The binder covers a patch of a host attachment protein from Methylococcaceae that runs from a helix bearing polar and charged side chains, across the exposed backbone of a loop and a strand, to a cluster of hydrophobic residues near the C-terminus.

Target sequence: MSVTRIIVADSSRARFFTLTSRIEPMLELDGLTHAEGRMRGQDEVTDRQGGIAGGHGEGDHTFEAPTDIKHHEAEVFARQIADKLEQGRVNHDYDKLILVAPPAFLGALRQALNDHIQNLVTHSLDKNLVTADESAIREHIL

Starting minibinder, 70 residues: SNPDLDEMERLLDIPPEAFSVADNQAFMRAEKAAKRRGATAEPADRRRYRRLVERFNRRMNRLLRRYLAQ

In silico complex, binder last:
Amino acid sequence: MSVTRIIVADSSRARFFTLTSRIEPMLELDGLTHAEGRMRGQDEVTDRQGGIAGGHGEGDHTFEAPTDIKHHEAEVFARQIADKLEQGRVNHDYDKLILVAPPAFLGALRQALNDHIQNLVTHSLDKNLVTADESAIREHIL
Amino acid sequence: SNPDLDEMERLLDIPPEAFSVADNQAFMRAEKAAKRRGATAEPADRRRYRRLVERFNRRMNRLLRRYLAQ
Repeated sequence: MSVTRIIVADSSRARFFTLTSRIEPMLELDGLTHAEGRMRGQDEVTDRQGGIAGGHGEGDHTFEAPTDIKHHEAEVFARQIADKLEQGRVNHDYDKLILVAPPAFLGALRQALNDHIQNLVTHSLDKNLVTADESAIREHIL
Repeated sequence: SNPDLDEMERLLDIPPEAFSVADNQAFMRAEKAAKRRGATAEPADRRRYRRLVERFNRRMNRLLRRYLAQ
């Protein structure tokens, strides 16, 4: 039986799952957070919304090229995810890959994956399910 | 014209029921090449790129559901 690795991510977090059966729950592995720990995750753009409108009004308000900073940080995190996937590929931890991420981050992931990993991607889902539980994630990918 | 965007569109003209894993991988290669070659620099090409990626994502959503339901 082939092992399918499922990545559920957005620009801040990545969760890794192993799927070996349609019947049994997926096994969740250690994940990644952008800015390992909590020190950097909120700091790069200093806004989660490109301005006040994005959520936390008392937050930072750095407007100078917030879109370029967000794109760069998403690319950085996508490369971190790709590096972890490459480690697993070299170690033969999985045979197939499914990507689940919001549209913009899904694009960043596809750009960061090397050809070897891209050849393992069979499917993708353009949704942000990073906060969903395993059963909800499985429902979306079924 | 942008040949990488043309290739992305050609692949999406394949009917969903005939769209293979190899076609999926070819699309991702063209998507990567298009971005590398500046398809997102000009507004009209960026809009076309985005529409093609959205079409691809929707197709992949349907194929994933069918693949795992078997």

All structures here are predicted, and each effect on binding comes from a calculation on the interface rather than from an experiment. The binder's second helix lies along target residues Arg110 to Thr122, while its third crosses the target strand around His123 and reaches target Ile141 and Leu142. Substitutions are always in the binder, and each variant is built on and compared with the best design so far, called the template.

## Arg65→Met and Gln70→Trp

Binder Arg65 grazes target residues Glu139 to Leu142, and the backbone of binder Gln70 hydrogen-bonds to target Arg22. With Arg65→Met and Gln70→Trp, predicted affinity is lower than the template's. The variant cannot be placed reliably on the target. Losing a positive charge near target Glu139 may contribute, but so may the bulky tryptophan.

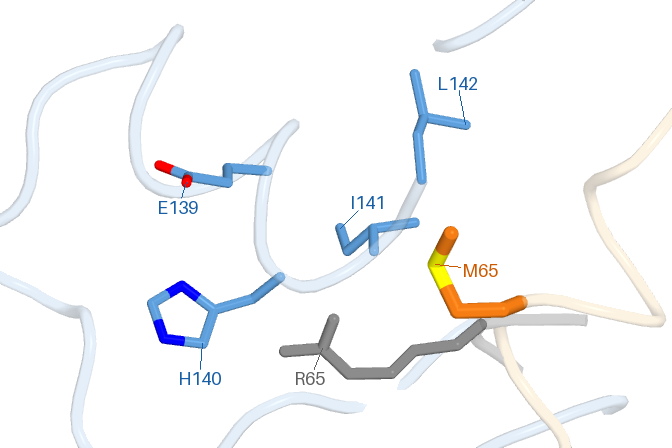
Arg65→Met beside target Glu139 to Leu142, with the old side chain in gray, the new one in orange and target residues in blue. Only one of the repeated predictions is pictured each time, with dashes for its possible hydrogen bonds; a bond that most other predictions lack is treated as absent in the text.

## Asn57→Asp

Binder Asn57 hydrogen-bonds to target Arg110 and rests against target Asp126. The computed outcome of Asn57→Asp is a loss of engagement, with no well-defined binding mode. Because the side chain hardly changes in size, the likely cause is charge: repulsion from Asp126 may outweigh attraction to Arg110.

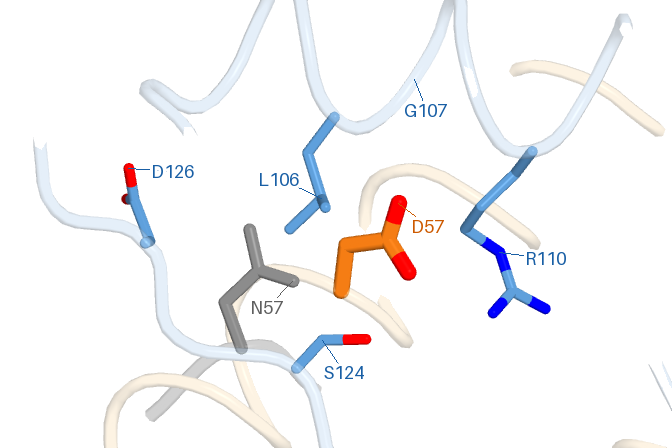
Asn57→Asp with target Leu106, Arg110, Ser124 and Asp126.

## Arg47→Ala, Met60→Gln and Leu68→Phe

In the binder, Arg47 makes no lasting target contact, Met60 lies against target His123, and Leu68 meets target Ile141 and Leu142 while its backbone bonds to target Arg22. Following the three substitutions, the complex is predicted to be far more stable, and this variant becomes the template.

Binder Phe68 keeps the leucine's contacts and also reaches target Leu19 and Ile98, while binder Gln60 hydrogen-bonds to the backbone of target Ser124. Binder Ala47 stays out of contact, and binder Arg65 gains a bond to the backbone of target Glu139. Fuller coverage of the hydrophobic cluster and a polar partner for the strand could both help, although their shares cannot be separated.

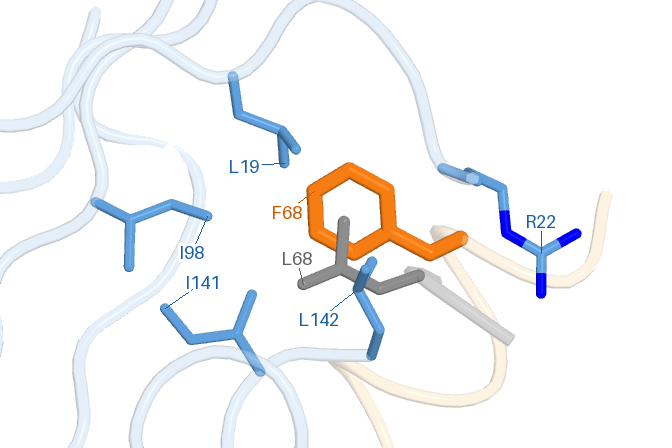
Leu68→Phe among target Leu19, Arg22, Ile98, Ile141 and Leu142.

## Glu31→Gln

Binder Glu31 forms a salt bridge with target Arg110. Glu31→Gln is expected to be strongly detrimental to binding, and no dependable complex emerges. Glutamine preserves the shape of glutamate while removing its charge, which suggests that the ion pair itself matters.

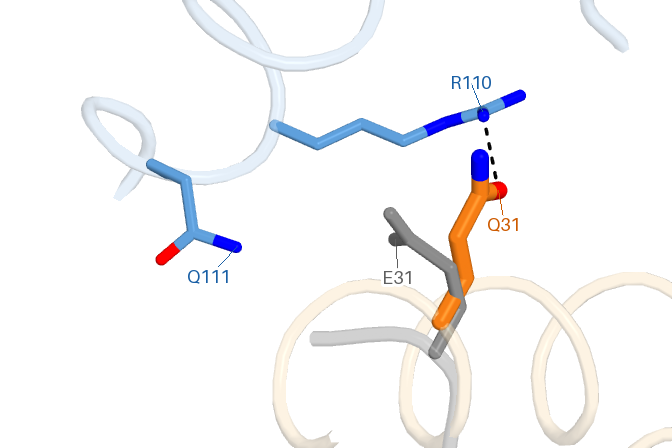
Glu31→Gln beside target Arg110 and Gln111.

## Asn24→Ser and Gln25→Phe

Both binder amides hydrogen-bond to the target backbone, Asn24 at target Thr122 and Gln25 at target Asn119 and Val121. With Asn24→Ser and Gln25→Phe, modelled affinity falls far below the template's, and the binder's position becomes uncertain. Serine may be too short to reach its partner, and a phenyl ring cannot replace an amide's hydrogen bonds.

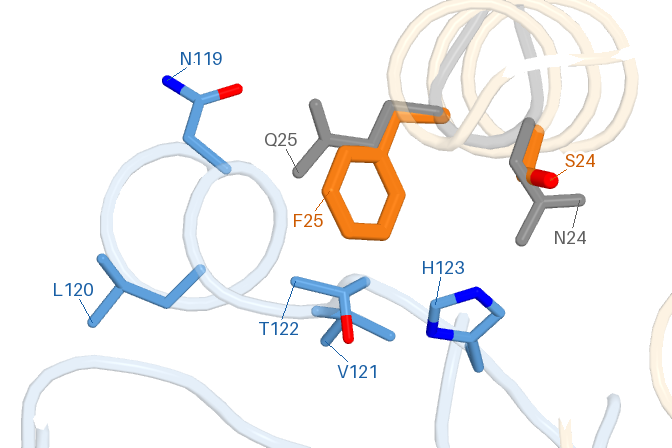
Asn24→Ser and Gln25→Phe, laid onto the template's pose, with target Asn119 to His123.

## Glu31→Asp and Lys32→Arg

Binder Glu31 pairs with target Arg110, while binder Lys32 touches target Gln111, bonds to the backbone of target Leu113 and forms a salt bridge with target Asp115. The predicted outcome of substituting both is a large loss of engagement. No trustworthy arrangement is found. Since both charges are conserved, side-chain reach and shape probably matter at one or both positions.

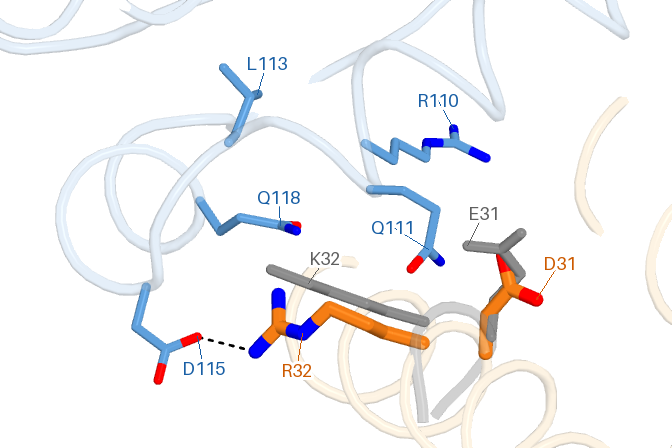
Glu31→Asp and Lys32→Arg with target Arg110, Gln111, Leu113 and Asp115.

## Phe19→His and Leu64→Ile

Binder Phe19 sits in a loop without persistent target contact, whereas binder Leu64 lies against target His123, Leu125 and Ile141. Following Phe19→His and Leu64→Ile, the modelled complex is more stable, and both are carried forward.

Binder Ile64 touches target Ile98, His123 and Ile141, and binder His19 remains uninvolved. Nearby, binder Phe56 and Asn57 regain contact with target Arg110, and binder Gln60 meets target His123. The β-branched isoleucine may seat the third helix better, but an indirect effect of the loop substitution is also possible.

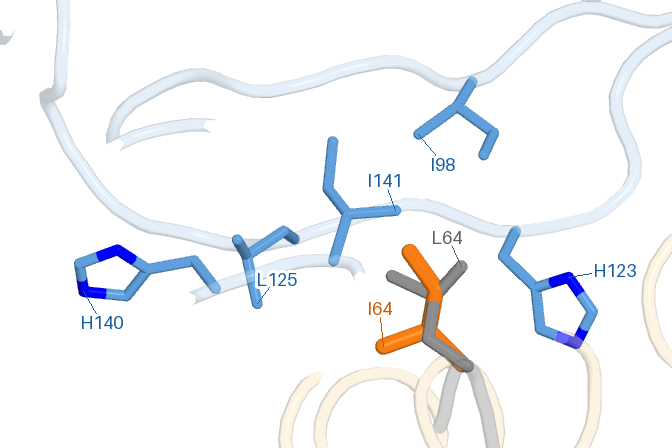
Leu64→Ile among target Ile98, His123, Leu125 and Ile141.

## Arg59→Leu

Binder Arg59, in the third helix, has no regular partner on the target. Arg59→Leu is predicted to be beneficial for binding and joins the template. The leucine also stays clear of the target, while binder Gln60 and Asn61 lose their packing with target His123 and Leu125, respectively. These contacts do not explain the gain.

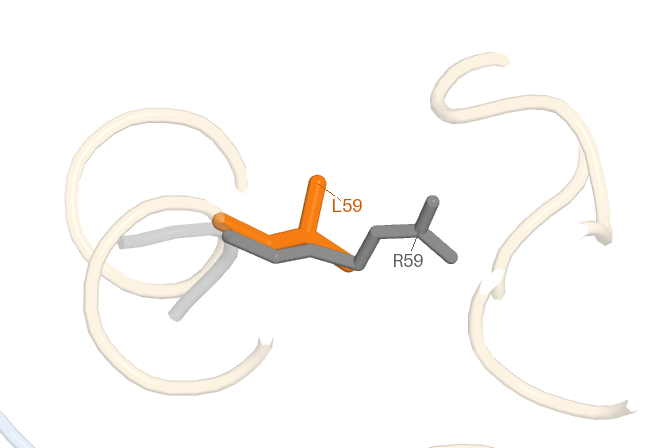
Arg59→Leu, with no target residue near enough to be drawn.

## Ile64→Leu, Tyr67→Gln and Phe68→Asp

Binder Ile64 and Phe68 cover the target's hydrophobic cluster, including Ile98 and Ile141, and binder Tyr67 leans on target His123. With all three substituted, computed affinity is far lower than the template's, and the variant has no clear placement. A carboxylate at binder position 68 would be costly to bury, making it a plausible cause, though it is not tested alone.

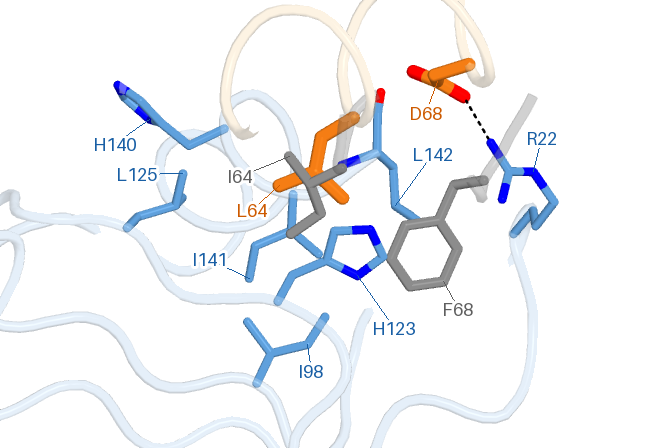
Ile64→Leu and Phe68→Asp with target Arg22, Ile98, His123, Ile141 and Leu142.

## Val21→His

Binder Val21, in the second helix, rests on target Thr122. The outcome of Val21→His is a large predicted loss of engagement. Histidine only brushes target Asn119, Val121 and Thr122, and contacts gained elsewhere do not compensate. The larger, more polar ring probably cannot settle where valine fits.

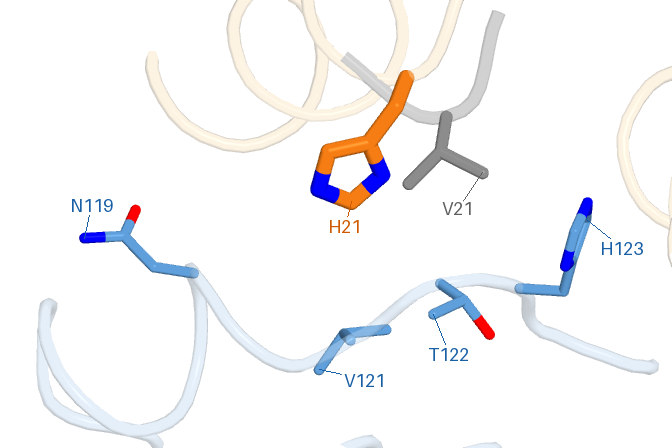
Val21→His near target Asn119, Val121, Thr122 and His123.

## Phe56→Glu and Asn61→Tyr

Binder Phe56 makes only glancing contact with target Arg110 and Ser124, as does binder Asn61 with target Leu125 to Lys127. Following Phe56→Glu and Asn61→Tyr, the complex is predicted to be much less stable. Its geometry is unresolved, so an unfavorable added charge and crowding by tyrosine both remain conjectures.

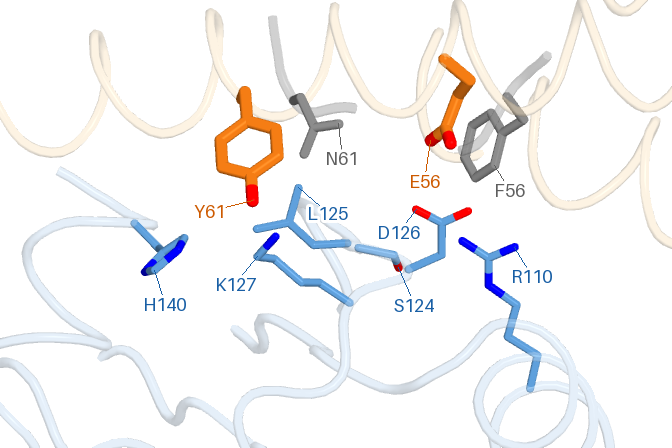
Phe56→Glu and Asn61→Tyr with target Arg110 and Ser124 to Lys127.

## Asn57→Phe

In the current template, binder Asn57 lies against target Asp126. Asn57→Phe is expected to be highly detrimental to binding. The ring keeps that contact and adds target Leu106, but binder Gln60 no longer packs against target Ser124. Together with the aspartate variant, this suggests that the site suits a small, polar, uncharged side chain.

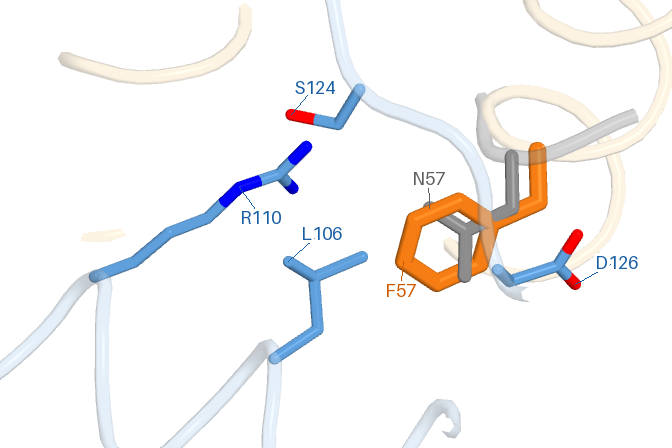
Asn57→Phe with target Leu106, Arg110, Ser124 and Asp126.

## Gln25→Asn

Binder Gln25 bonds to the backbone of target Asn119 and Val121. The Gln25→Asn variant's predicted affinity is far lower than the template's. Asparagine merely skims this stretch and loses the hydrogen bonds, presumably because its amide falls one methylene short.

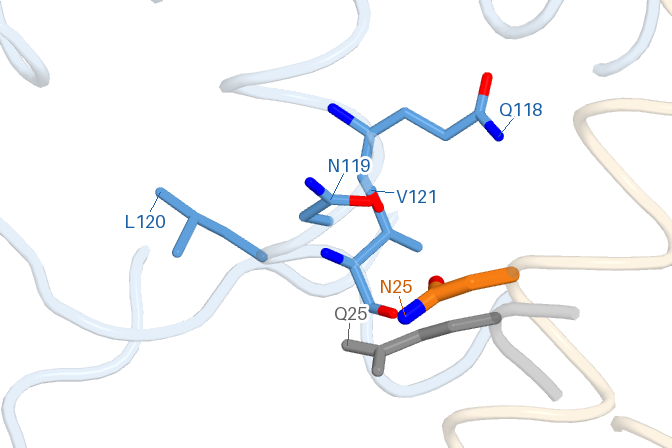
Gln25→Asn beside target Gln118 to Val121.

## Val21→Asn

Val21→Asn puts a polar group of similar size where the binder's valine meets target Thr122. The computed outcome is a large loss of engagement. Asparagine scarcely reaches target Val121 and Thr122, and packing shifts along the binder's third helix. As with histidine, loss of a snug nonpolar contact is the likely reason.

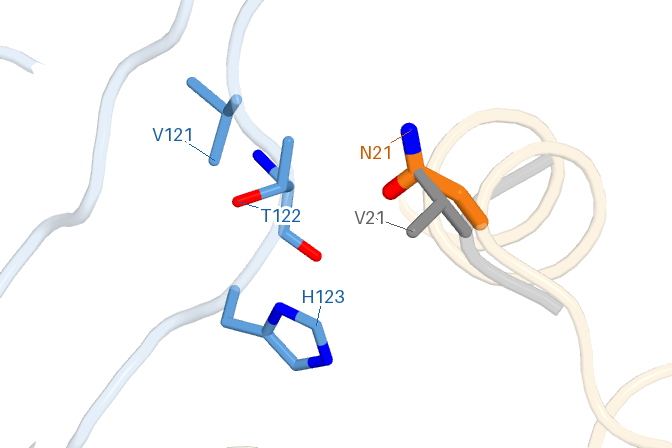
Val21→Asn near target Val121, Thr122 and His123.

## Gln25→Phe

Here the binder glutamine that bonds to target Asn119 and Val121 becomes phenylalanine, with binder Asn24 intact. Following Gln25→Phe, the modelled complex is far less stable. The ring lies against target Asn119, Val121 and Thr122, but this packing apparently cannot make up for the lost backbone hydrogen bonds.

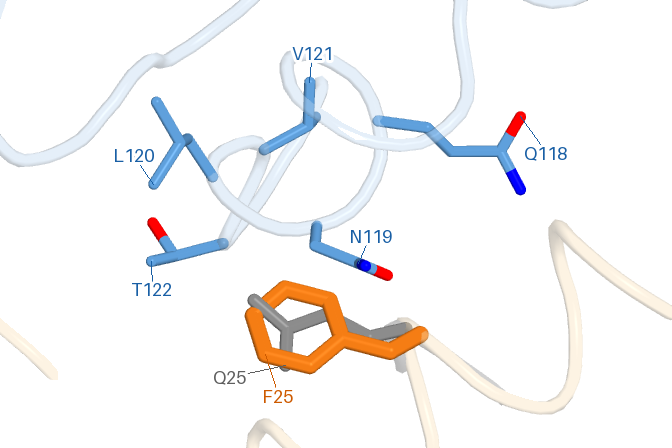
Gln25→Phe beside target Gln118 to Thr122.

## Glu31→Gln and Lys32→Met

Binder Glu31 forms its salt bridge with target Arg110, and binder Lys32 contacts target Gln111 and the backbone of target Leu113. Neutralizing both is predicted to be very detrimental to binding. Binder Gln31 holds target Arg110 by a hydrogen bond alone, and binder Met32 touches target Arg110 and Gln111 without the backbone bond. Glu31→Gln by itself gives a large predicted loss on an earlier template, so the missing salt bridge may be sufficient explanation.

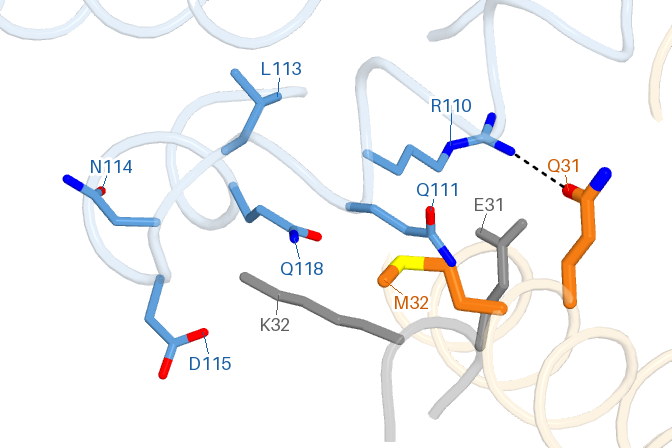
Glu31→Gln and Lys32→Met with target Arg110, Gln111, Leu113 and Asp115.

## The resulting design

The best design overall is the template established by Arg59→Leu, which also carries Phe19→His, Arg47→Ala, Met60→Gln, Leu64→Ile and Leu68→Phe. It is predicted to bind far better than the starting design, through a confidently modelled interface.

Final sequence: SNPDLDEMERLLDIPPEAHSVADNQAFMRAEKAAKRRGATAEPADRARYRRLVERFNRLQNRLIRRYFAQ

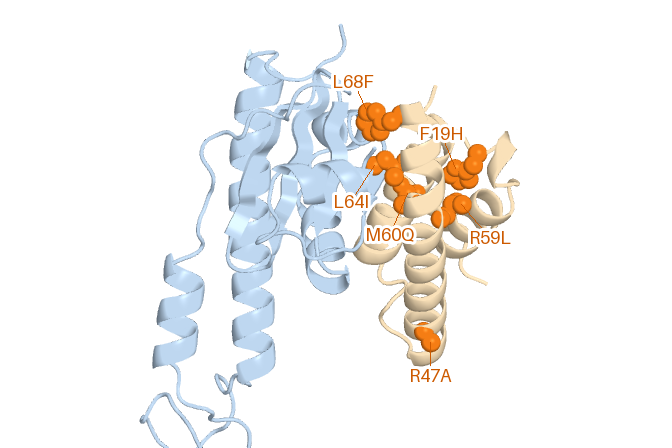
The whole final complex, with the target in pale blue, the binder in pale orange and side chains that differ from the start as orange spheres.

Over the target's hydrophobic cluster, the predictions favor nonpolar binder residues, with isoleucine at 64 and phenylalanine at 68, flanked by binder Tyr67 on target His123 and binder Gln60 bonding to target Ser124. Support for these choices comes only from combined substitutions. Single substitutions give clearer guidance at other binder positions: a compact nonpolar residue at 21, an amide of glutamine's length at 25 to reach the target backbone, glutamate at 31 opposite target Arg110, and a small neutral amide at 57. Binder Asn24 and Lys32 add bonds to the target backbone and appear worth keeping.

The predictions disfavor removing the charge at binder position 31, shortening the side chain at 25, making 21 polar, and placing an acid at 57 or, probably, 68. They also disfavor aromatic rings in place of the amides at 25 and 57, even where the ring finds new surface to touch.